Minibinder substitutions against a DUF559 domain-containing protein

The target is a DUF559 domain-containing protein from unclassified Spirochaetota.

Target sequence, possibly a single domain of the protein: MNSKIMSPKYVIELARKMRVELTIPESILWEQLKTKKMEGHRFRIQHPIHRYILDFYCHEKKLAIEIDGDIHKFRKDYDEYRDEYLKSAGITTIRFSNEDVISNIDYVLSEIRKYLTLIKP

Starting binder sequence: QSFEELLEEFVDEVFSLKDHQKQFVLNLLEALVEIITGKKFPRDKFEEFLEKNKPEEFKKEVKKIYDNMNDEQRQTLREFFEVVVQ

All structures and outcomes here are computed predictions, not measurements, and real binding may differ.

The first mutant, Leu17Met/Glu51Trp, comes out behind the starting design in the prediction. In a binder loop, Met17 rests on target Met18 just as leucine does. On helix 3, Glu51 gives up its salt bridge to target Arg42, and the tryptophan finds no lasting partner. Binder Asp44 pairs with that arginine instead. The lost charge is a plausible cause, though the two substitutions are not tested separately.

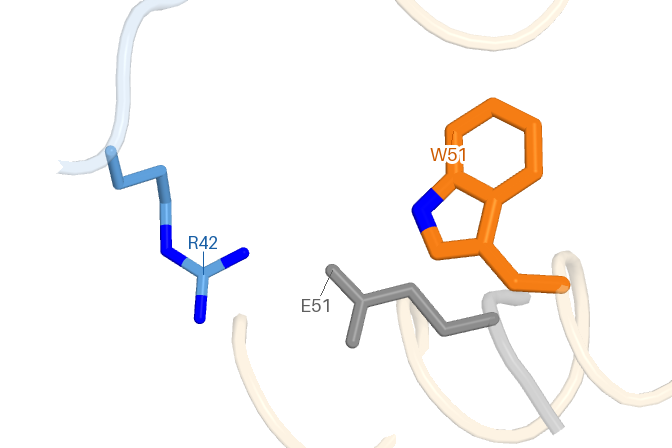
Glu51Trp beside target Arg42, with the old side chain in gray, the new one in orange and the target in blue. In every panel, a dashed line is a polar contact in that particular model; a bond that most other predictions lack is treated as absent in the text.

Phe24Gln, also made on the starting design, is predicted to destabilize the complex severely. Phe24, on binder helix 2, lies against target Leu14, Met18, Gln46 and Phe74. With glutamine there, the binder cannot be placed reliably on the target. This suggests that the largely nonpolar patch needs a bulky hydrophobic partner, which a polar amide cannot supply.

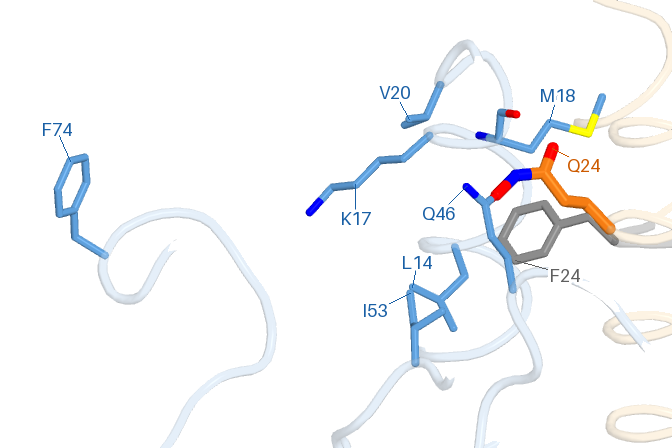
Phe24Gln among target residues including Leu14, Met18, Gln46 and Phe74.

With Asn27His/Leu32Tyr, the modelled interface deteriorates sharply. Both positions are on binder helix 2, where Asn27 hydrogen bonds to the backbone of target Ile45 and Gln46 and touches Pro48, while Leu32 covers target Pro8 and Val11. The mutant has no dependable binding mode from which to read new contacts. Histidine may miss the backbone geometry, tyrosine may be too large, or both.

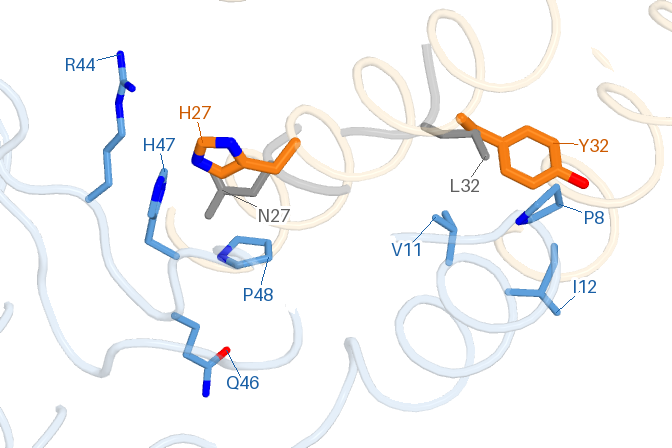
Asn27His/Leu32Tyr with target Pro8, Val11, Gln46 and Pro48.

His20Tyr comes out ahead in the prediction and becomes the current lead. Near the start of binder helix 2, histidine contacts target Leu22 and Ile45. Tyrosine keeps both and also reaches target Trp30. The larger ring probably covers this hydrophobic surface more fully, and as the only substitution it can take the credit.

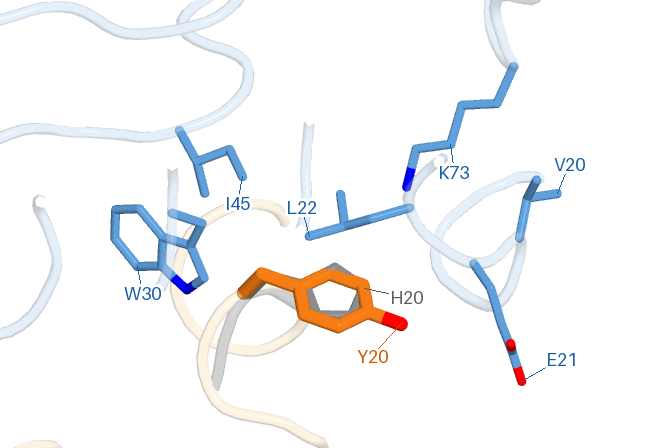
His20Tyr near target Glu21, Leu22, Trp30 and Ile45.

Tyr20His/Val83Glu is predicted to destabilize the complex relative to the current lead. Restoring histidine removes the contact with target Trp30. On binder helix 5, Glu83 keeps valine's contacts with target Ile12, Ala15 and Arg16 and adds a salt bridge to Arg16, while binder Gln86 loses a backbone hydrogen bond to target Arg19. Undoing the helpful tyrosine could explain the setback, so Glu83 cannot be judged from this mutant.

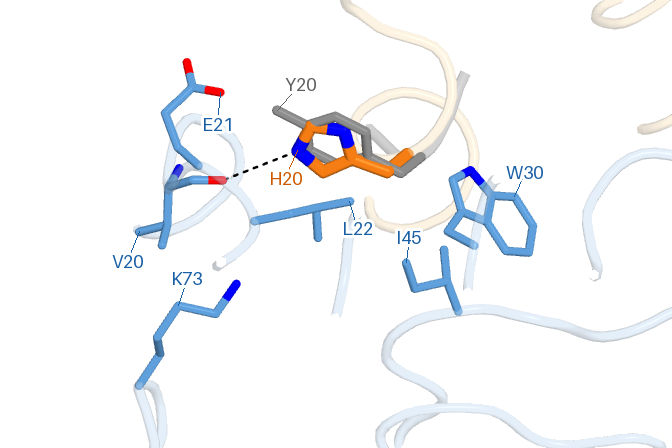
Tyr20His against target Leu22, Trp30 and Ile45.

Asp71Glu leaves the prediction essentially unchanged and is not kept. Neither acid at this helix 5 position stays in contact with the target, so a slightly longer side chain has little to act on. Binder Glu79 settles against target Ile12, with no evident benefit.

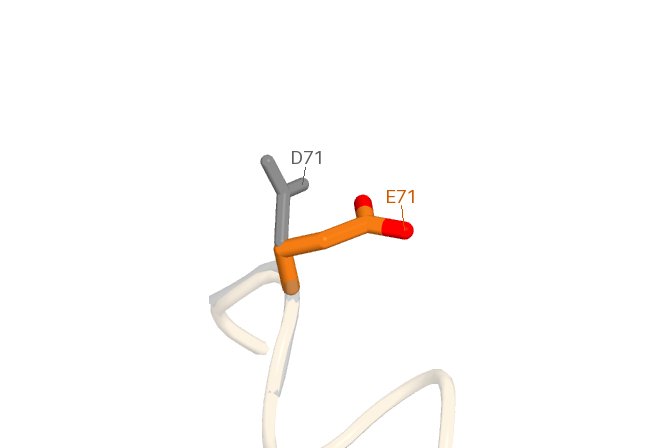
Asp71Glu, with no target residue near enough to draw.

Glu79Asp comes out level with the current lead in the prediction, and Glu79 stays. Either side chain only grazes target Ile12 from helix 5. Elsewhere, binder Tyr20 picks up target Glu21, binder Ile35 leaves target Ser7, and the backbone hydrogen bond between binder Gln86 and target Arg19 disappears. Side chain length seems to matter little at this marginal site.

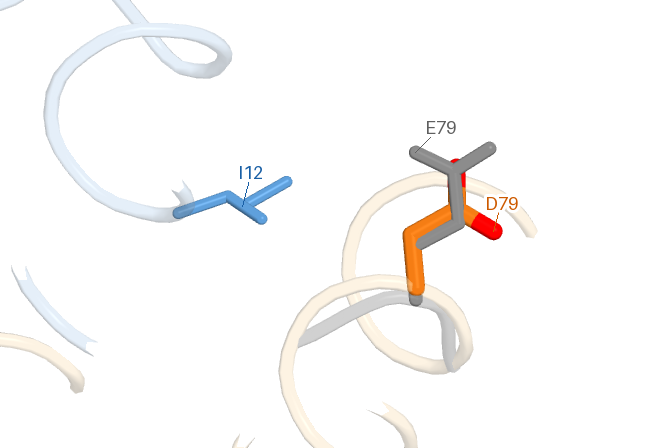
Glu79Asp next to target Ile12.

Glu30Tyr/Leu32Gln falls far behind in the prediction. On binder helix 2, position 30 trades a salt bridge with target Arg44 for contact with target Met1. Gln32 still lies on target Pro8 and Val11 and adds a hydrogen bond to the Pro8 backbone. Nearby contacts shift too, with binder Phe80 moving from target Ile12 to Val11. The lost ion pair or a polar group on a nonpolar patch could be responsible, and the added hydrogen bond does not rescue the mutant.

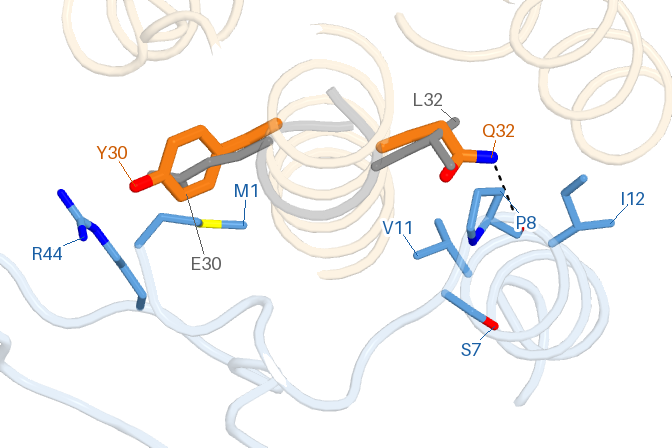
Glu30Tyr/Leu32Gln with target Met1, Pro8, Val11 and Arg44.

For Arg43Asp/Val84Phe, the modelled interface deteriorates greatly. On binder helix 3, Asp43 turns a like-charge approach to target Arg44 into a salt bridge, which would ordinarily be favorable. On helix 5, Phe84 keeps contact with target Met18 and adds Ala15, but lacks valine's backbone hydrogen bond to target Arg19. Binder Glu13, Phe24 and Val83 also lose target Arg19, Leu14 and Ile12, respectively. The bulky ring may wedge the surfaces apart, although its effect is not isolated.

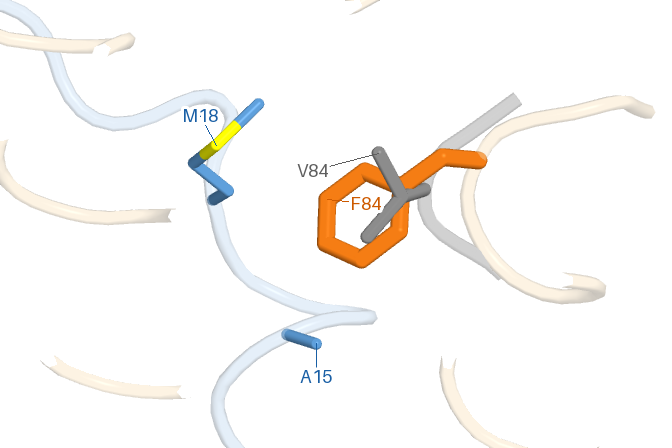
Val84Phe beside target Ala15 and Met18.

Asp19Glu/Val84Ile comes out behind in the prediction. At the start of binder helix 2, Asp19 hydrogen bonds to target Trp30 and forms a salt bridge with target Lys34. Glutamate keeps the hydrogen bond and leans on the tryptophan, but loses the lysine. Ile84 preserves valine's contacts with target Met18 and Arg19 and adds Ala15. The missing salt bridge is the visible loss, though extra bulk at position 84 may also cost something.

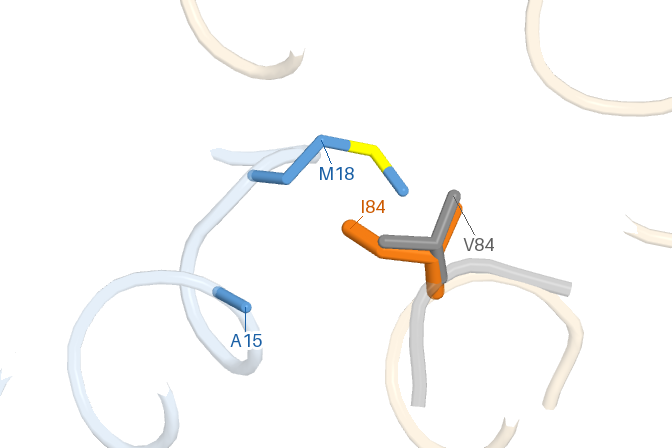
Val84Ile beside target Ala15 and Met18.

Val25Asn/Arg43Tyr makes no appreciable difference to the modelled interface overall, so the current lead stands. Tyr43 removes a positive charge from beside target Arg44 and lies against both Arg42 and Arg44. On helix 2, Asn25 loses valine's contact with target Met18. Binder Tyr20, Gln21 and Phe24 gain contact with target Val20, while binder Glu13, Leu17 and Phe24 part from target Arg19, Met18 and Leu14, respectively. A gain at one site may be cancelling a loss at the other.

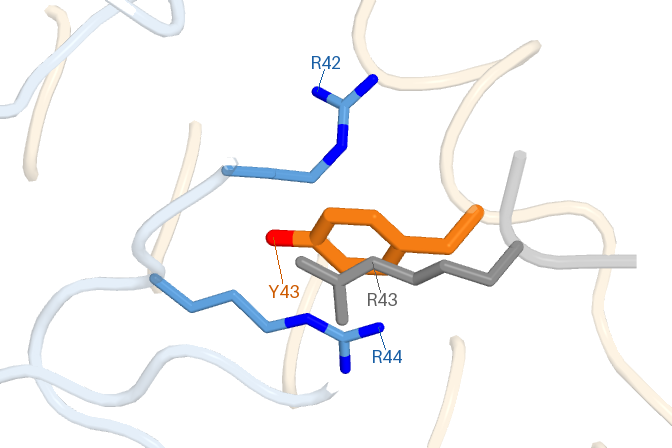
Arg43Tyr with target Arg42 and Arg44.

Glu13Trp/Gln23Leu/Phe24Ser/Leu28Val is predicted to destabilize the complex heavily. In the current lead, Glu13 on helix 1 pairs with target Arg19. On helix 2, Gln23 meets target Trp30 and Ile45, Phe24 meets target Leu14, Met18 and Gln46, and Leu28 meets target Val11, Leu14 and Ala15. The mutant yields no trustworthy arrangement of the two chains. Given Phe24Gln, losing the ring could be enough, and the other substitutions cannot be assessed.

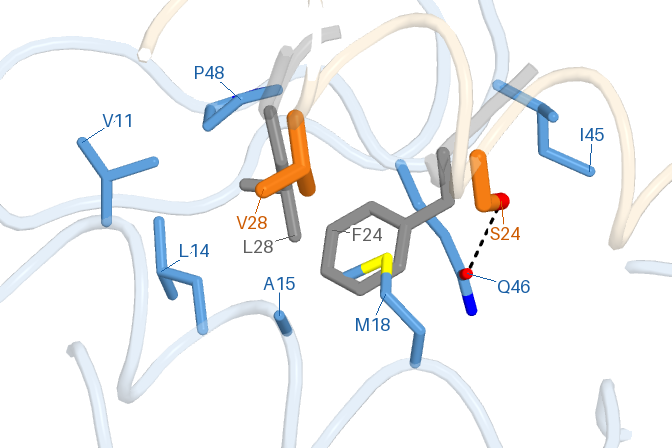
Phe24Ser/Leu28Val among target Val11, Leu14, Ala15, Met18 and Gln46.

Asn27Leu/Thr76Met comes out far behind in the prediction, and its position on the target is uncertain. Thr76, on binder helix 5, only brushes target Pro8 and Ile12, which makes position 27 the likelier cause. Leucine is close to asparagine in size, but its side chain cannot hydrogen bond to the backbone of target Ile45 and Gln46. The earlier His27 mutant fits this reading, although it too carries a second substitution.

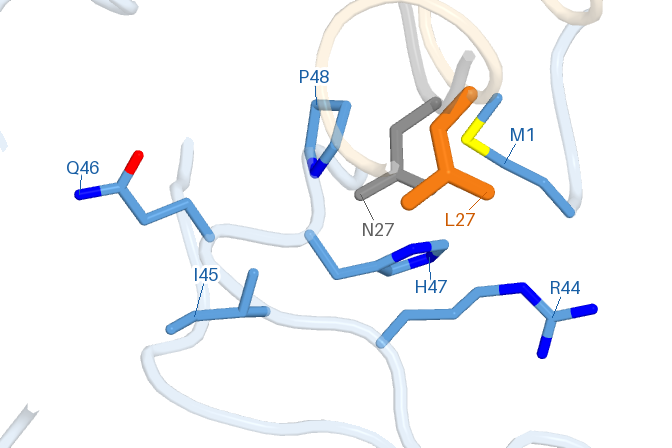
Asn27Leu along target Arg44, Ile45, Gln46, His47 and Pro48.

The modelled interface deteriorates with Gln21Ile/Ala31Ile/Glu47Tyr/Gln86Glu. On binder helix 2, Ile21 firms up a faint contact with target Met18 and Arg19, and Ile31 reaches target Met6 and Pro48, whereas alanine only skims Val11. On helix 3, Tyr47 stays against target Arg42 but loses the salt bridge. At the binder's C-terminus, Glu86 exchanges a backbone hydrogen bond with target Arg19 for a salt bridge with Arg16. Binder Asn27 also loses its hydrogen bonds to the target backbone, and Leu17 leaves target Met18. These losses seem to outweigh the added packing.

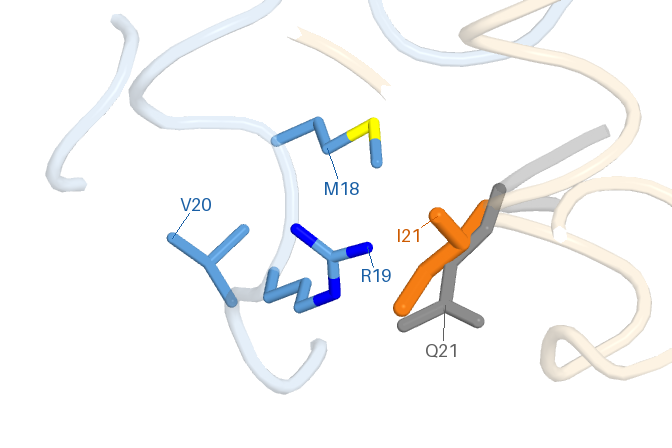
Gln21Ile near target Met18, Arg19 and Val20.

Glu13Gln is predicted neither to stabilize nor to destabilize the complex noticeably, and is not carried forward. The salt bridge from binder helix 1 to target Arg19 becomes a hydrogen bond. A neutral polar partner apparently serves this arginine about as well as a charged one.

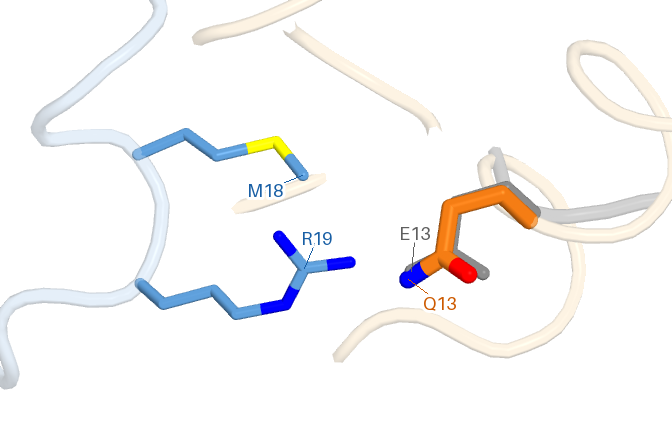
Glu13Gln with target Met18 and Arg19.

With Glu47Asp/Val83Glu, the modelled interface improves, and both substitutions join Tyr20 in the current lead. The shorter Asp47 retains its packing and salt bridge with target Arg42. Glu83 keeps valine's contacts with target Ile12, Ala15 and Arg16, while its carboxylate pairs with Arg16. That new salt bridge is the likeliest source of the gain, but Asp47 may contribute, and the earlier mutant shows that Glu83 does not make up for losing Tyr20.

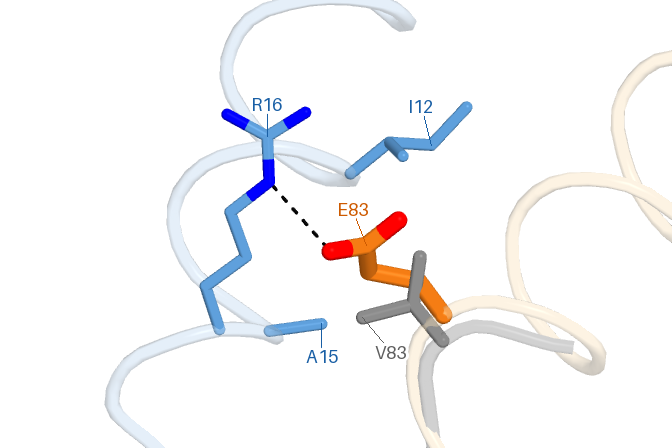
Val83Glu against target Ile12, Ala15 and Arg16.

Asp47Gln/Glu51Trp comes out far behind the current lead in the prediction. Both helix 3 positions lose their salt bridges to target Arg42. Gln47 hardly reaches the arginine, and Trp51 makes no persistent contact, also giving up target Thr35. Further away, binder Asp19 loses its bonds to target Trp30 and Lys34. The drop is larger than in the first Trp51 mutant, which retains an acid at position 47, suggesting that the acids around Arg42 matter as a group.

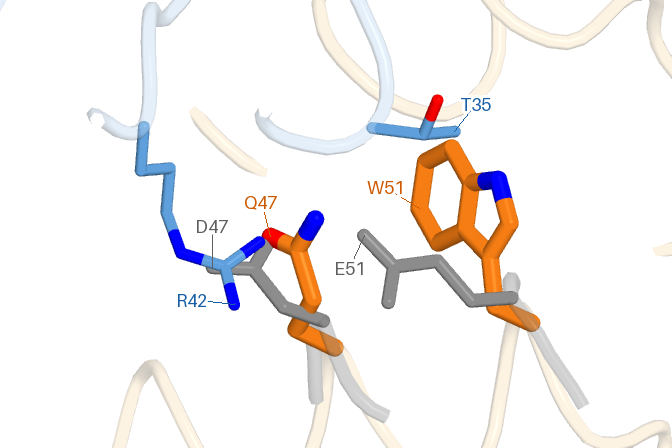
Asp47Gln/Glu51Trp with target Thr35 and Arg42.

Ala31Glu/Lys52Glu is predicted to stabilize the complex and becomes the current lead. Where alanine on helix 2 only skims target Val11, Glu31 extends to target Met6. Position 52, on helix 3, has no sustained target contact as either residue. The longer side chain at 31 may fill spare room, and a more negative binder may suit the target's many basic residues, but the contacts do not settle which matters.

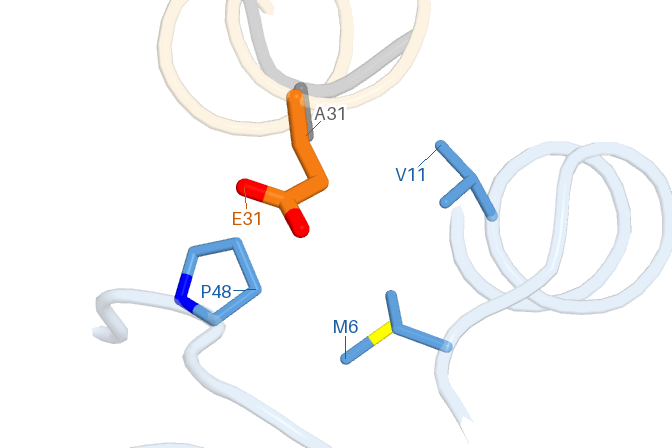
Ala31Glu near target Met6, Val11 and Pro48.

Val25Ala/Arg43Tyr/Met69Phe/Val85Ile comes out ahead in the prediction, and all four substitutions are kept. Tyr43 again replaces a like-charge approach with packing against target Arg42 and Arg44, while Ala25, unlike Asn25, preserves contact with target Met18. Loop position 69 stays clear of the target, and Ile85 on helix 5 gains only a glancing contact with target Arg19. Binder Glu31 adds target Val11 and Pro48, and binder Asp44 pairs with target Arg42. Relieving repulsion while keeping Met18 covered is a reasonable explanation, though no single substitution can be credited.

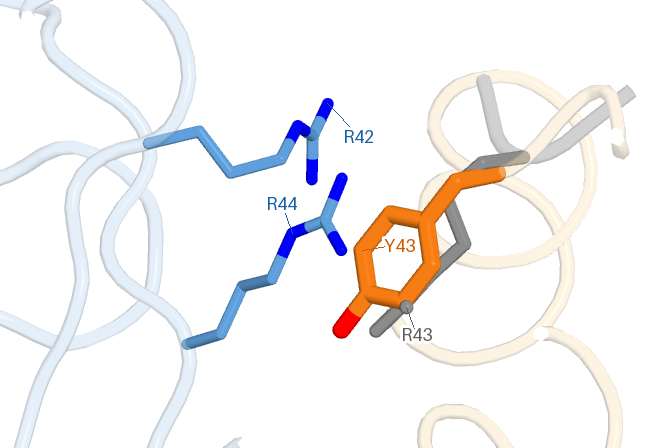
Arg43Tyr alongside target Arg42 and Arg44.

This last mutant is the best design overall and comes out far ahead of the start in the prediction. It carries His20Tyr/Val25Ala/Ala31Glu/Arg43Tyr/Glu47Asp/Lys52Glu/Met69Phe/Val83Glu/Val85Ile.

Final binder sequence: QSFEELLEEFVDEVFSLKDYQKQFALNLLEELVEIITGKKFPYDKFDEFLEENKPEEFKKEVKKIYDNFNDEQRQTLREFFEEVIQ

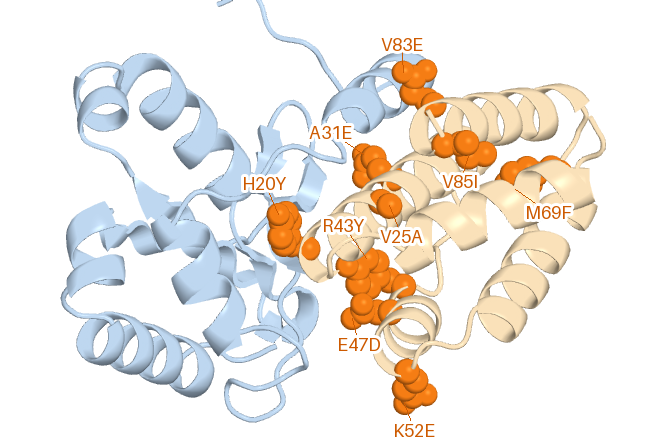
The final complex, with the target in pale blue, the binder in pale orange and the side chains that differ from the start as orange spheres.

The predictions favor an interface built around binder helix 2. Its best supported features are tyrosine at 20, against target Leu22, Trp30 and Ile45, and phenylalanine at 24, against target Met18 and Gln46. Asparagine at 27 appears important for bonding to the target backbone, although it is never changed alone. Nonpolar side chains at binder positions 25, 28, 32, 35, 36 and 80 cover the target surface from Met6 to Met18, and position 31 has room for glutamate.

Around this core, the predictions favor acids facing the target's basic residues: binder Asp19 with Lys34, Glu30 with Arg44, Glu83 with Arg16, and Asp44, Asp47, Glu48 and Glu51 around Arg42. The best design has tyrosine at binder position 43 and valine at 84, while position 13 accepts glutamate or glutamine. The predictions argue against a polar residue at 24 and, on the evidence of combined substitutions, against replacing binder Asn27 or Leu32, enlarging Val84, or removing the acids that face target Arg42 and Arg44.